An arginine on an exposed loop is the landmark of this site on a DUF4440 domain-containing protein from Roseococcus. More arginines lie nearby, and a 71-residue minibinder meets them with its β-strands.

Target sequence: MMARRAVLPLLFLAVPARAQQHAMDVVRGDPDRRLLLEAIRPTLMRATDGPVRFTVRELRRFGDFAYGVLQPRRPDGEGTIDWTATPYRARVESGQFDNGATHVLWRRLAGGWKVEEYAVGPTEVVWTQWQRRYRLPQTLFEPGGQQ

Starting binder: QELEEFLDVEVDRTRSGRYVAVYERVRRYRSPDGFLREVVLSEFKARFDTEEEAYAKARELARRLGVPLIQ

Here is the predicted structure of the unmutated complex.
């Protein structure tokens, strides 16, 4: 009696990847880069009533989290957004608005990257609250930081 | 130290319905601390009626520069 070849469907039990020791930059060409930017873009398009592109100042990933600092711009011309024509006008006029610099925390979920937290033009450090709340390493929020 | 050079393109639709493409010639290297670093060597914007034209220009530019295209 010939033994049948057993094709075992190896269920790869999802062995969690080895814990990441520190945050890594999300460089150009990384497939997550576009996904992260697309996740926050509609929020800024609504807030500024128009098309938005981002200049990426910082973008890093740690596990299922990402953090970035983005400068929103119009795609055309010099790219200037008139923040006095947005809901942020009062903060602009009182000096409590950092030129629309947008700080974002994303979380990777089953349906993709989602915006978990964001702040537009903060004049105070907002990520320290996020670091504590989500138990995230300092290197996600500051390059070259100690872990 | 690895040294790599490429063309990056981002295409965005404007309020008028036309497209603006931003083309960046980028040099990527591994710094002494082991992290990848990127430097934009030059940047160029152009307007197009279609996304396809913007990406076709990206391919032409990358070919002329002799670098891969990343987007």
């Amino acid at each position: 009696m010939m033994a049948r070849r057993a094709v075992l469907p190896l269920l790869f039990l999802a062995v969690p990847a080895r814990a990441q020791q520190h945050a890594m930059d999300v460089v150009r060409g990384d497939p997550d880069r576009r996904l992260l930017l697309e996740a926050i873009r509609p929020t800024l398009m609504r807030a500024t009533d128009g098309p938005v592109r981002f200049t990426v100042r910082e973008l890093r990933r740690f596990g299922d989290f990402a953090y970035g600092v983005l400068q929103p711009r119009r795609p055309d011309g010099e790219g200037t957004i008139d923040w006095t024509a947005t809901p942020y006008r009062a903060r602009v006029e009182s000096g409590q608005f950092d030129n629309g610099a947008t700080h974002v925390l994303w979380r990777r979920l089953a349906g993709g990257w989602k915006v978990e937290e964001y702040a537009v033009g903060p004049t105070e450090v907002v990520w320290t609250q996020w670091q504590r709340r989500y138990r995230l390493p300092q290197t996600l929020f500051e390059p070259g930081g100690q872990q | 130290q690895e040294l790599e050079e490429f063309l990056d393109v981002e295409v965005d639709r404007t309020r008028s319905g036309r497209y603006v493409a931003v083309y960046e010639r980028v040099r990527r290297y591994r710094s002494p601390d082991g992290f990848l670093r990127e430097v934009v060597l030059s940047e160029f914007k152009a307007r197009f009626d279609t996304e396809e034209e913007a990406y076709a220009k990206a391919r032409e530019l990358a070919r002329r520069l002799g670098v891969p295209l990343i987007q």

All structures and binding effects here are model predictions, and experiments could disagree. Each mutant is built on the best design so far, the incumbent, and compared with it.

## Glu38Leu

The binder's Glu38, on its third strand, rests against target Val27 and the landmark Arg28, making a salt bridge to that arginine and a hydrogen bond to its backbone. The Glu38Leu variant is predicted to engage the target far less strongly than the starting design. No reliable pose emerges, plausibly because leucine can make neither polar interaction.

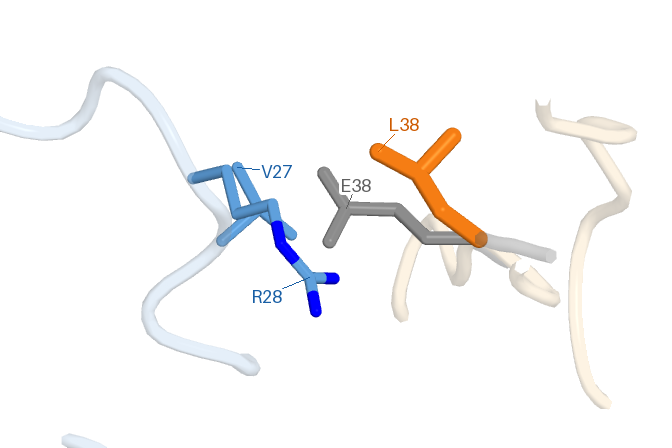
Glu38Leu laid onto the earlier pose beside target Val27 and Arg28, with the old side chain gray, the new one orange and target residues blue. Throughout, dashed lines are the polar contacts of just the one model drawn; only those that persist from model to model count as bonds in the text.

## Asp12Phe and Asp33Glu

First-strand Asp12 forms salt bridges with target Arg41 and Arg53 and touches Pro75, while the binder's loop residue Asp33 has no lasting contact. This variant is a keeper, predicted to bind better, and becomes the incumbent.

Phe12 lies against target Arg53 and Pro75, and binder Glu24 and Glu43 now pair with Arg53. Aromatic rings suit the flat faces of arginine and proline. Glu33 stays clear of the target, so Phe12 is the likelier cause, though neither substitution is tested alone.

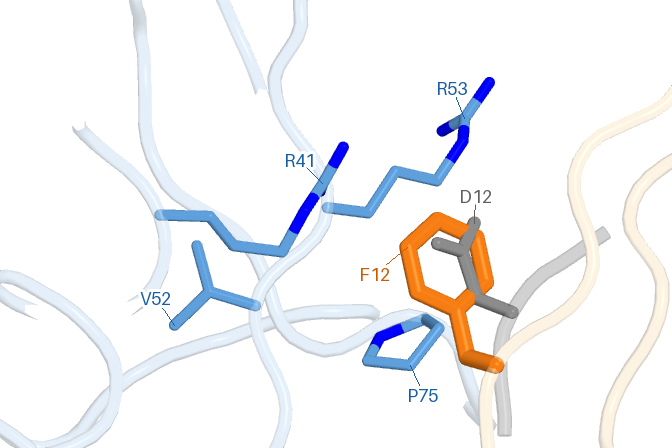
Asp12Phe with target Arg41, Val52, Arg53 and Pro75.

## Phe35Arg

In the incumbent, third-strand Phe35 leans on target Pro143 and Gly144. The Phe35Arg mutant should bind more avidly, by prediction, and is carried forward. Arg35 forms a salt bridge with target Asp25, which may outweigh its closeness to the positive Arg60.

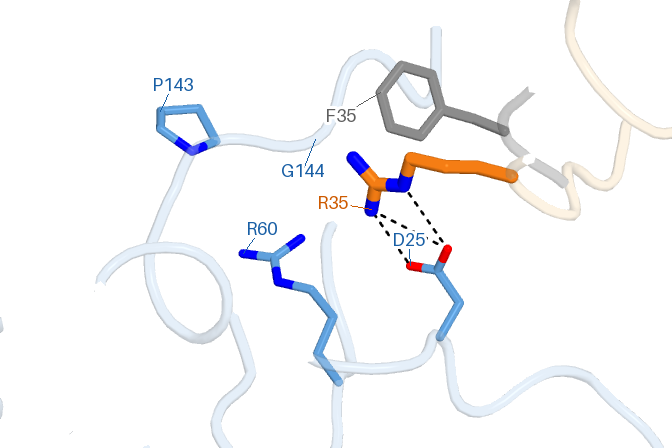
Phe35Arg with target Asp25, Arg60, Pro143 and Gly144.

## Glu38Phe

Binder Glu38 still holds target Val27 and Arg28 when phenylalanine replaces it. What this does to predicted binding is reduce it sharply. The ring touches both residues, but the salt bridge and hydrogen bond vanish, and the binder's own Arg28 loses its hold on that loop. As with leucine, nonpolar bulk seems a poor replacement for a carboxylate.

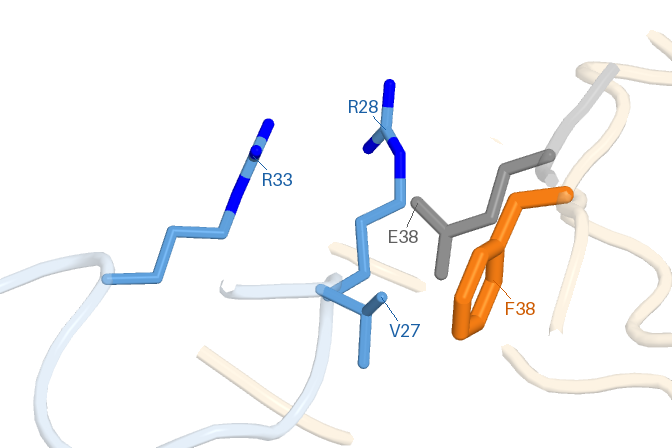
Glu38Phe with target Val27, Arg28 and Arg33.

## Ile70Val

Ile70, near the binder's C-terminus, only grazes target Arg28 and Gly29. Per the model, Ile70Val probably leaves recognition intact, and the incumbent stays. Valine makes the same faint contact, so the missing carbon apparently contributes little.

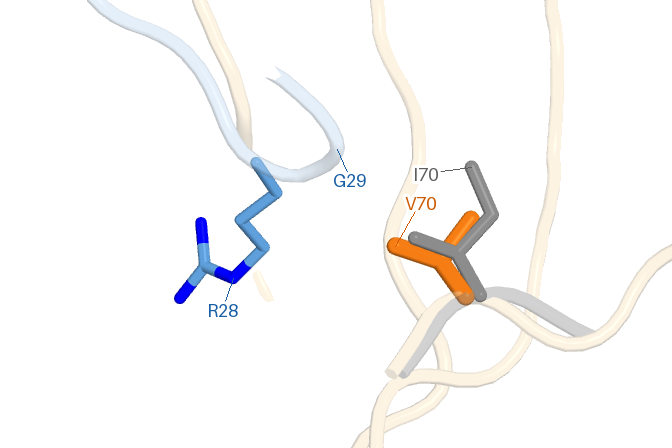
Ile70Val with target Arg28 and Gly29.

## Asp8Phe

First-strand Asp8 sits against target Arg28 and forms a salt bridge with it. The Asp8Phe variant is predicted to engage the target more strongly and becomes the incumbent.

Phe8 touches both Arg28 and target Arg33, and binder Glu10 gains a salt bridge to Arg33. Recruiting this arginine may repay the lost charge pair, especially as binder Glu24 and Glu38 remain available to Arg28.

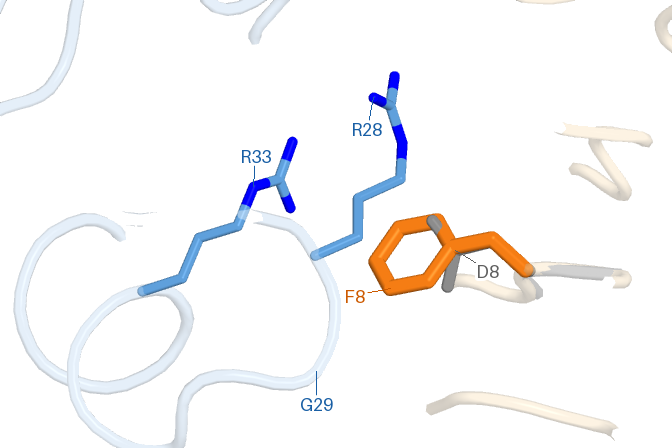
Asp8Phe with target Arg28, Gly29 and Arg33.

## Val40Tyr

Third-strand Val40 just brushes target Arg28. The Val40Tyr variant is one to drop, with far worse predicted binding. The model cannot place it with confidence. Losing so faint a contact hardly explains that, but tyrosine may crowd the residues gathered around Arg28.

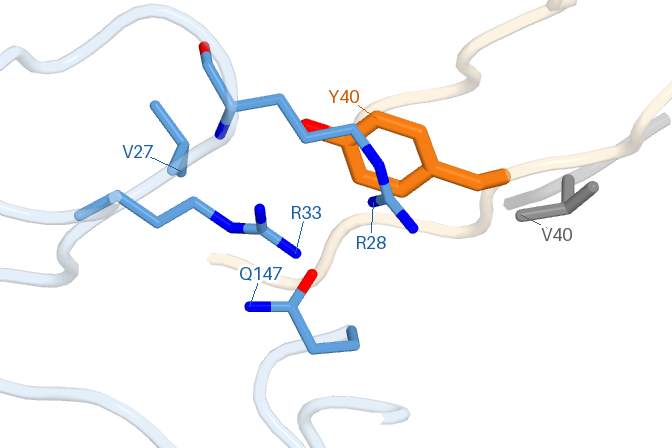
Val40Tyr laid onto the earlier pose, with target Val27, Arg28, Arg33 and Gln147.

## Gln71Val

The binder's terminal Gln71 hydrogen-bonds through its backbone to target Arg34. The Gln71Val mutant is expected to bind much as the incumbent does, and is not kept. The bond survives, as one would expect when it needs no particular side chain.

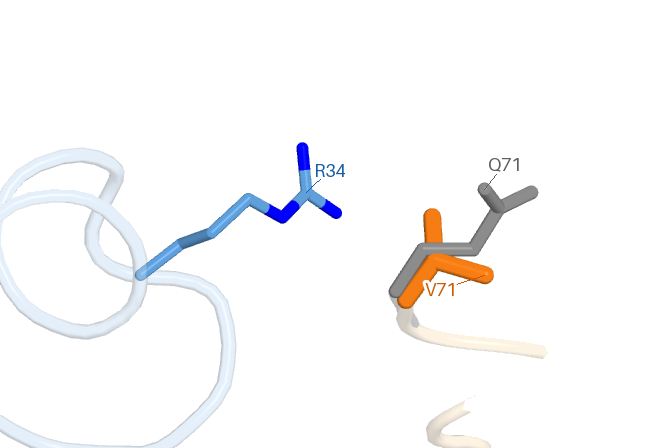
Gln71Val with target Arg34.

## Glu10Lys and Leu36Tyr

First-strand Glu10 pairs with target Arg33 and Arg53, and third-strand Leu36 rests on target Val27. Together, the substitutions cut predicted binding severely, leaving no dependable pose. Lysine brings positive charge between arginines, an obvious suspect, but the larger tyrosine could also be responsible.

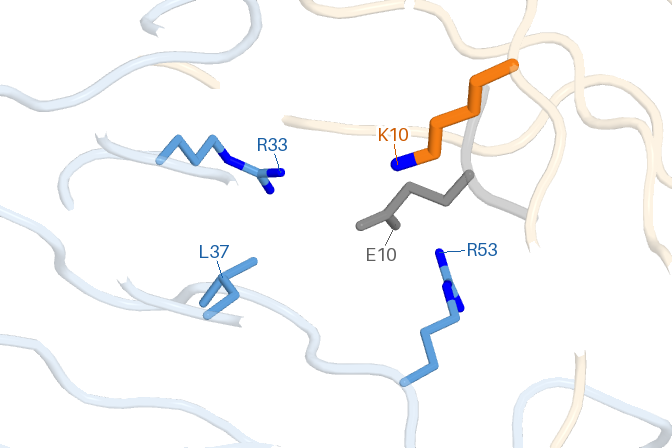
Glu10Lys laid onto the earlier pose, with target Arg33, Leu37 and Arg53.

## Val22Trp

Val22, on the binder's second strand, sits against target Arg53. Per the model, Val22Trp probably impairs recognition badly. No convincing complex forms. Although tryptophan often stacks well on arginine, there may be no room for it where Phe12 and several glutamates already surround Arg53.

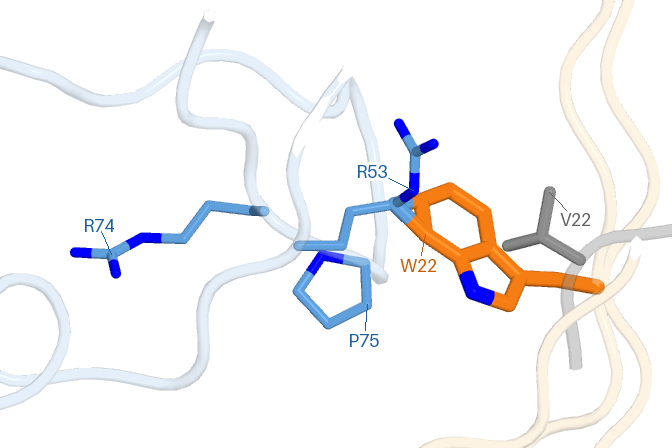
Val22Trp with target Arg53, Arg74 and Pro75.

## Phe8Leu and Phe12Leu

Binder Phe8 touches target Arg28 and Arg33, while Phe12 touches Arg53 and Pro75. The double leucine variant is predicted to engage the target far less strongly than the incumbent.

Leu8 keeps Arg28 but misses Arg33, and Leu12 trades Pro75 for Arg41. Binder Glu10 also shifts from Arg33 to Arg41. This suggests that hydrophobicity alone cannot replace a flat ring, although the loss cannot be divided between the positions.

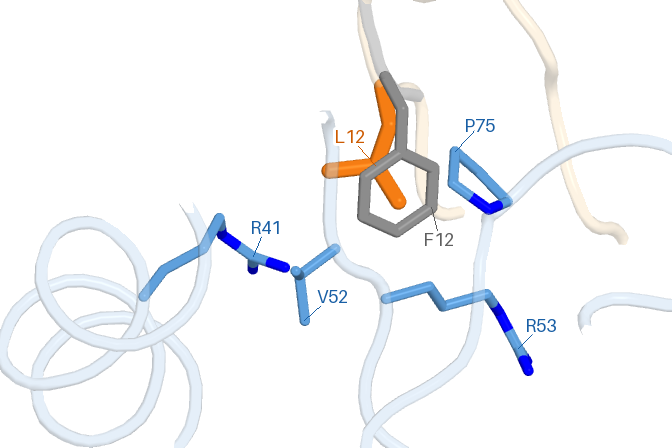
Phe12Leu with target Arg41, Val52, Arg53 and Pro75.

## Phe6Trp

First-strand Phe6 lies against target Arg28. The Phe6Trp variant is a drop, modelled as binding worse. Tryptophan only skims Arg28, and binder Phe8 loses target Arg33. The larger ring seems to fit less well and disturb its neighbour.

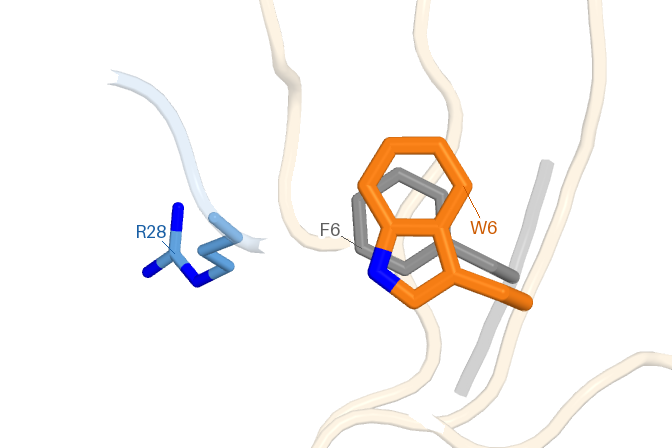
Phe6Trp with target Arg28.

## Glu10Tyr and Arg47Met

Binder Glu10 links target Arg33 and Arg53, and third-strand Arg47 forms a salt bridge with target Asp76. This mutant is expected to bind far less avidly than the incumbent.

Tyr10 reaches target Arg34, Leu37 and Arg41, hydrogen-bonding to Arg41 and the target's own Glu38, while Met47 finds no stable partner. Binder Phe8 loses Arg33, and Phe12 loses Pro75. The new contacts apparently cannot make up for the lost charge pairs and displaced rings, though either substitution could dominate.

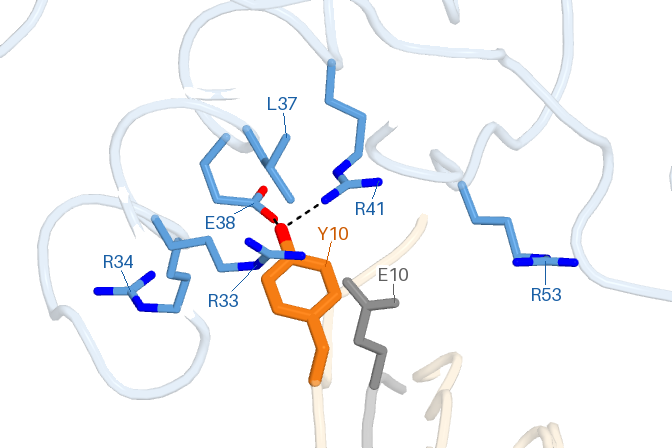
Glu10Tyr with target Arg33, Arg34, Leu37, Glu38, Arg41 and Arg53.

## Glu10Met and Phe12Leu

Both binder residues meet target Arg53, with Glu10 also reaching Arg33 and Phe12 reaching Pro75. What this pair of substitutions does to computed binding is reduce it greatly. The pose becomes uncertain, perhaps because Arg53 loses a charge partner and an aromatic neighbour at once.

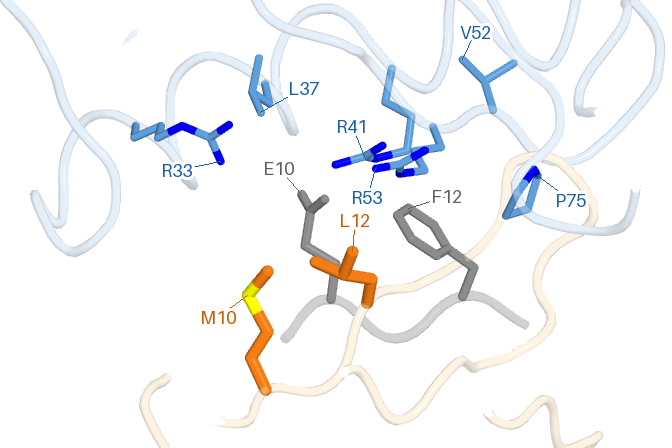
Glu10Met and Phe12Leu laid onto the earlier pose, with target Arg33, Leu37, Arg41, Val52, Arg53 and Pro75.

## Arg37Lys

Third-strand Arg37 makes glancing contact with target Gly145 and Gln146. Per the model, Arg37Lys probably leaves recognition unchanged, so the incumbent stands. Lysine has no persistent contact, suggesting that this position is peripheral.

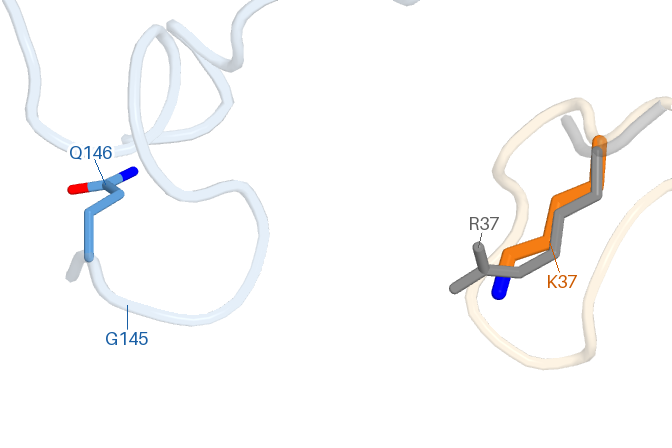
Arg37Lys with target Gly145 and Gln146.

## Leu36Met and Glu38Pro

Binder Leu36 and Glu38 both touch target Val27, and Glu38 also grips Arg28. The variant is predicted to engage the target far less strongly, and it yields no trustworthy pose. Proline removes the carboxylate and may distort the strand. Earlier losses at position 38 make it the likelier cause, but methionine's part is unresolved.

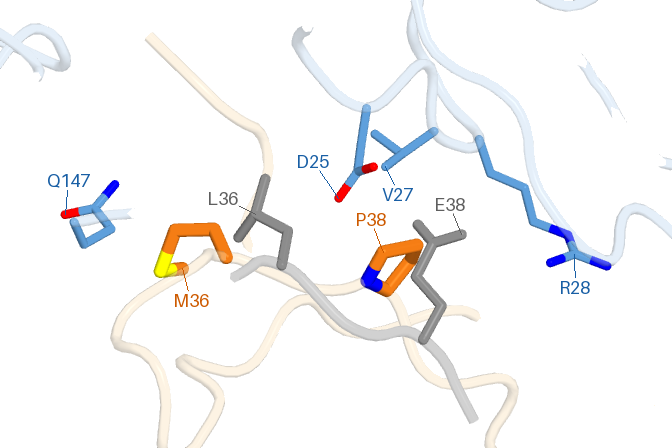
Leu36Met and Glu38Pro with target Asp25, Val27, Arg28 and Gln147.

## Phe8Asn and Arg15Tyr

Binder Phe8 spans target Arg28 and Arg33. Arg15, in a binder loop, hydrogen-bonds to the backbone of target Asp49 and sits near the like-charged Arg74. This variant is a drop, with worse predicted binding.

Tyr15 settles against target Asp49, Gly50 and Pro51, bonding to the backbone of Asp49 and Gly50. Asn8, however, touches only Arg28, and Glu10 loses its bridge to Arg33. Losing Arg33 may outweigh any benefit from tyrosine, which is never tested alone.

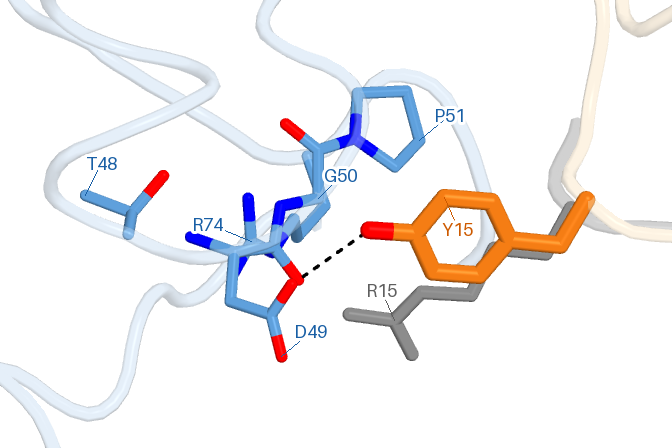
Arg15Tyr with target Thr48, Asp49, Gly50, Pro51 and Arg74.

## What this target wants

The best design carries Asp8Phe, Asp12Phe, Asp33Glu and Phe35Arg. It is predicted to bind far better than the start, with a confidently modelled interface.

Final binder: QELEEFLFVEVFRTRSGRYVAVYERVRRYRSPEGRLREVVLSEFKARFDTEEEAYAKARELARRLGVPLIQ

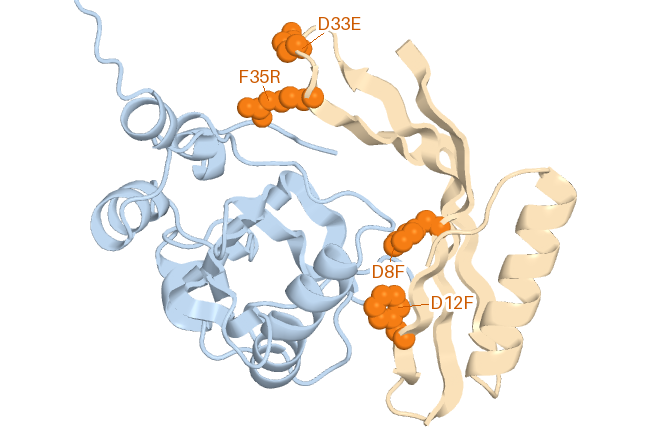
The final complex, with the target pale blue, the binder pale orange and side chains that differ from the start as orange spheres.

The predictions favor meeting this target's arginines with both carboxylates and aromatic rings. Around target Arg28, that means binder Glu38 and Glu24 for charge, with Phe6 and Phe8 for packing. Phe8 also reaches target Arg33, which aspartate, leucine and asparagine at that position do not. Around target Arg53, it means Glu10, Glu24 and Glu43 beside Phe12, which also covers Pro75. The case for Glu38 is direct, while those for Glu10 and Phe12 rest on paired substitutions.

At the edges, the model favors arginine over phenylalanine at binder position 35, although its bridge to target Asp25 is absent from the final model. Binder Arg47 keeps its pairing with target Asp76, and positions 37, 70 and 71 tolerate the changes tried.

The predictions argue against removing the carboxylate at binder position 38 or 10, swapping both Phe8 and Phe12 for leucine, and putting larger rings at positions 6, 22 or 40.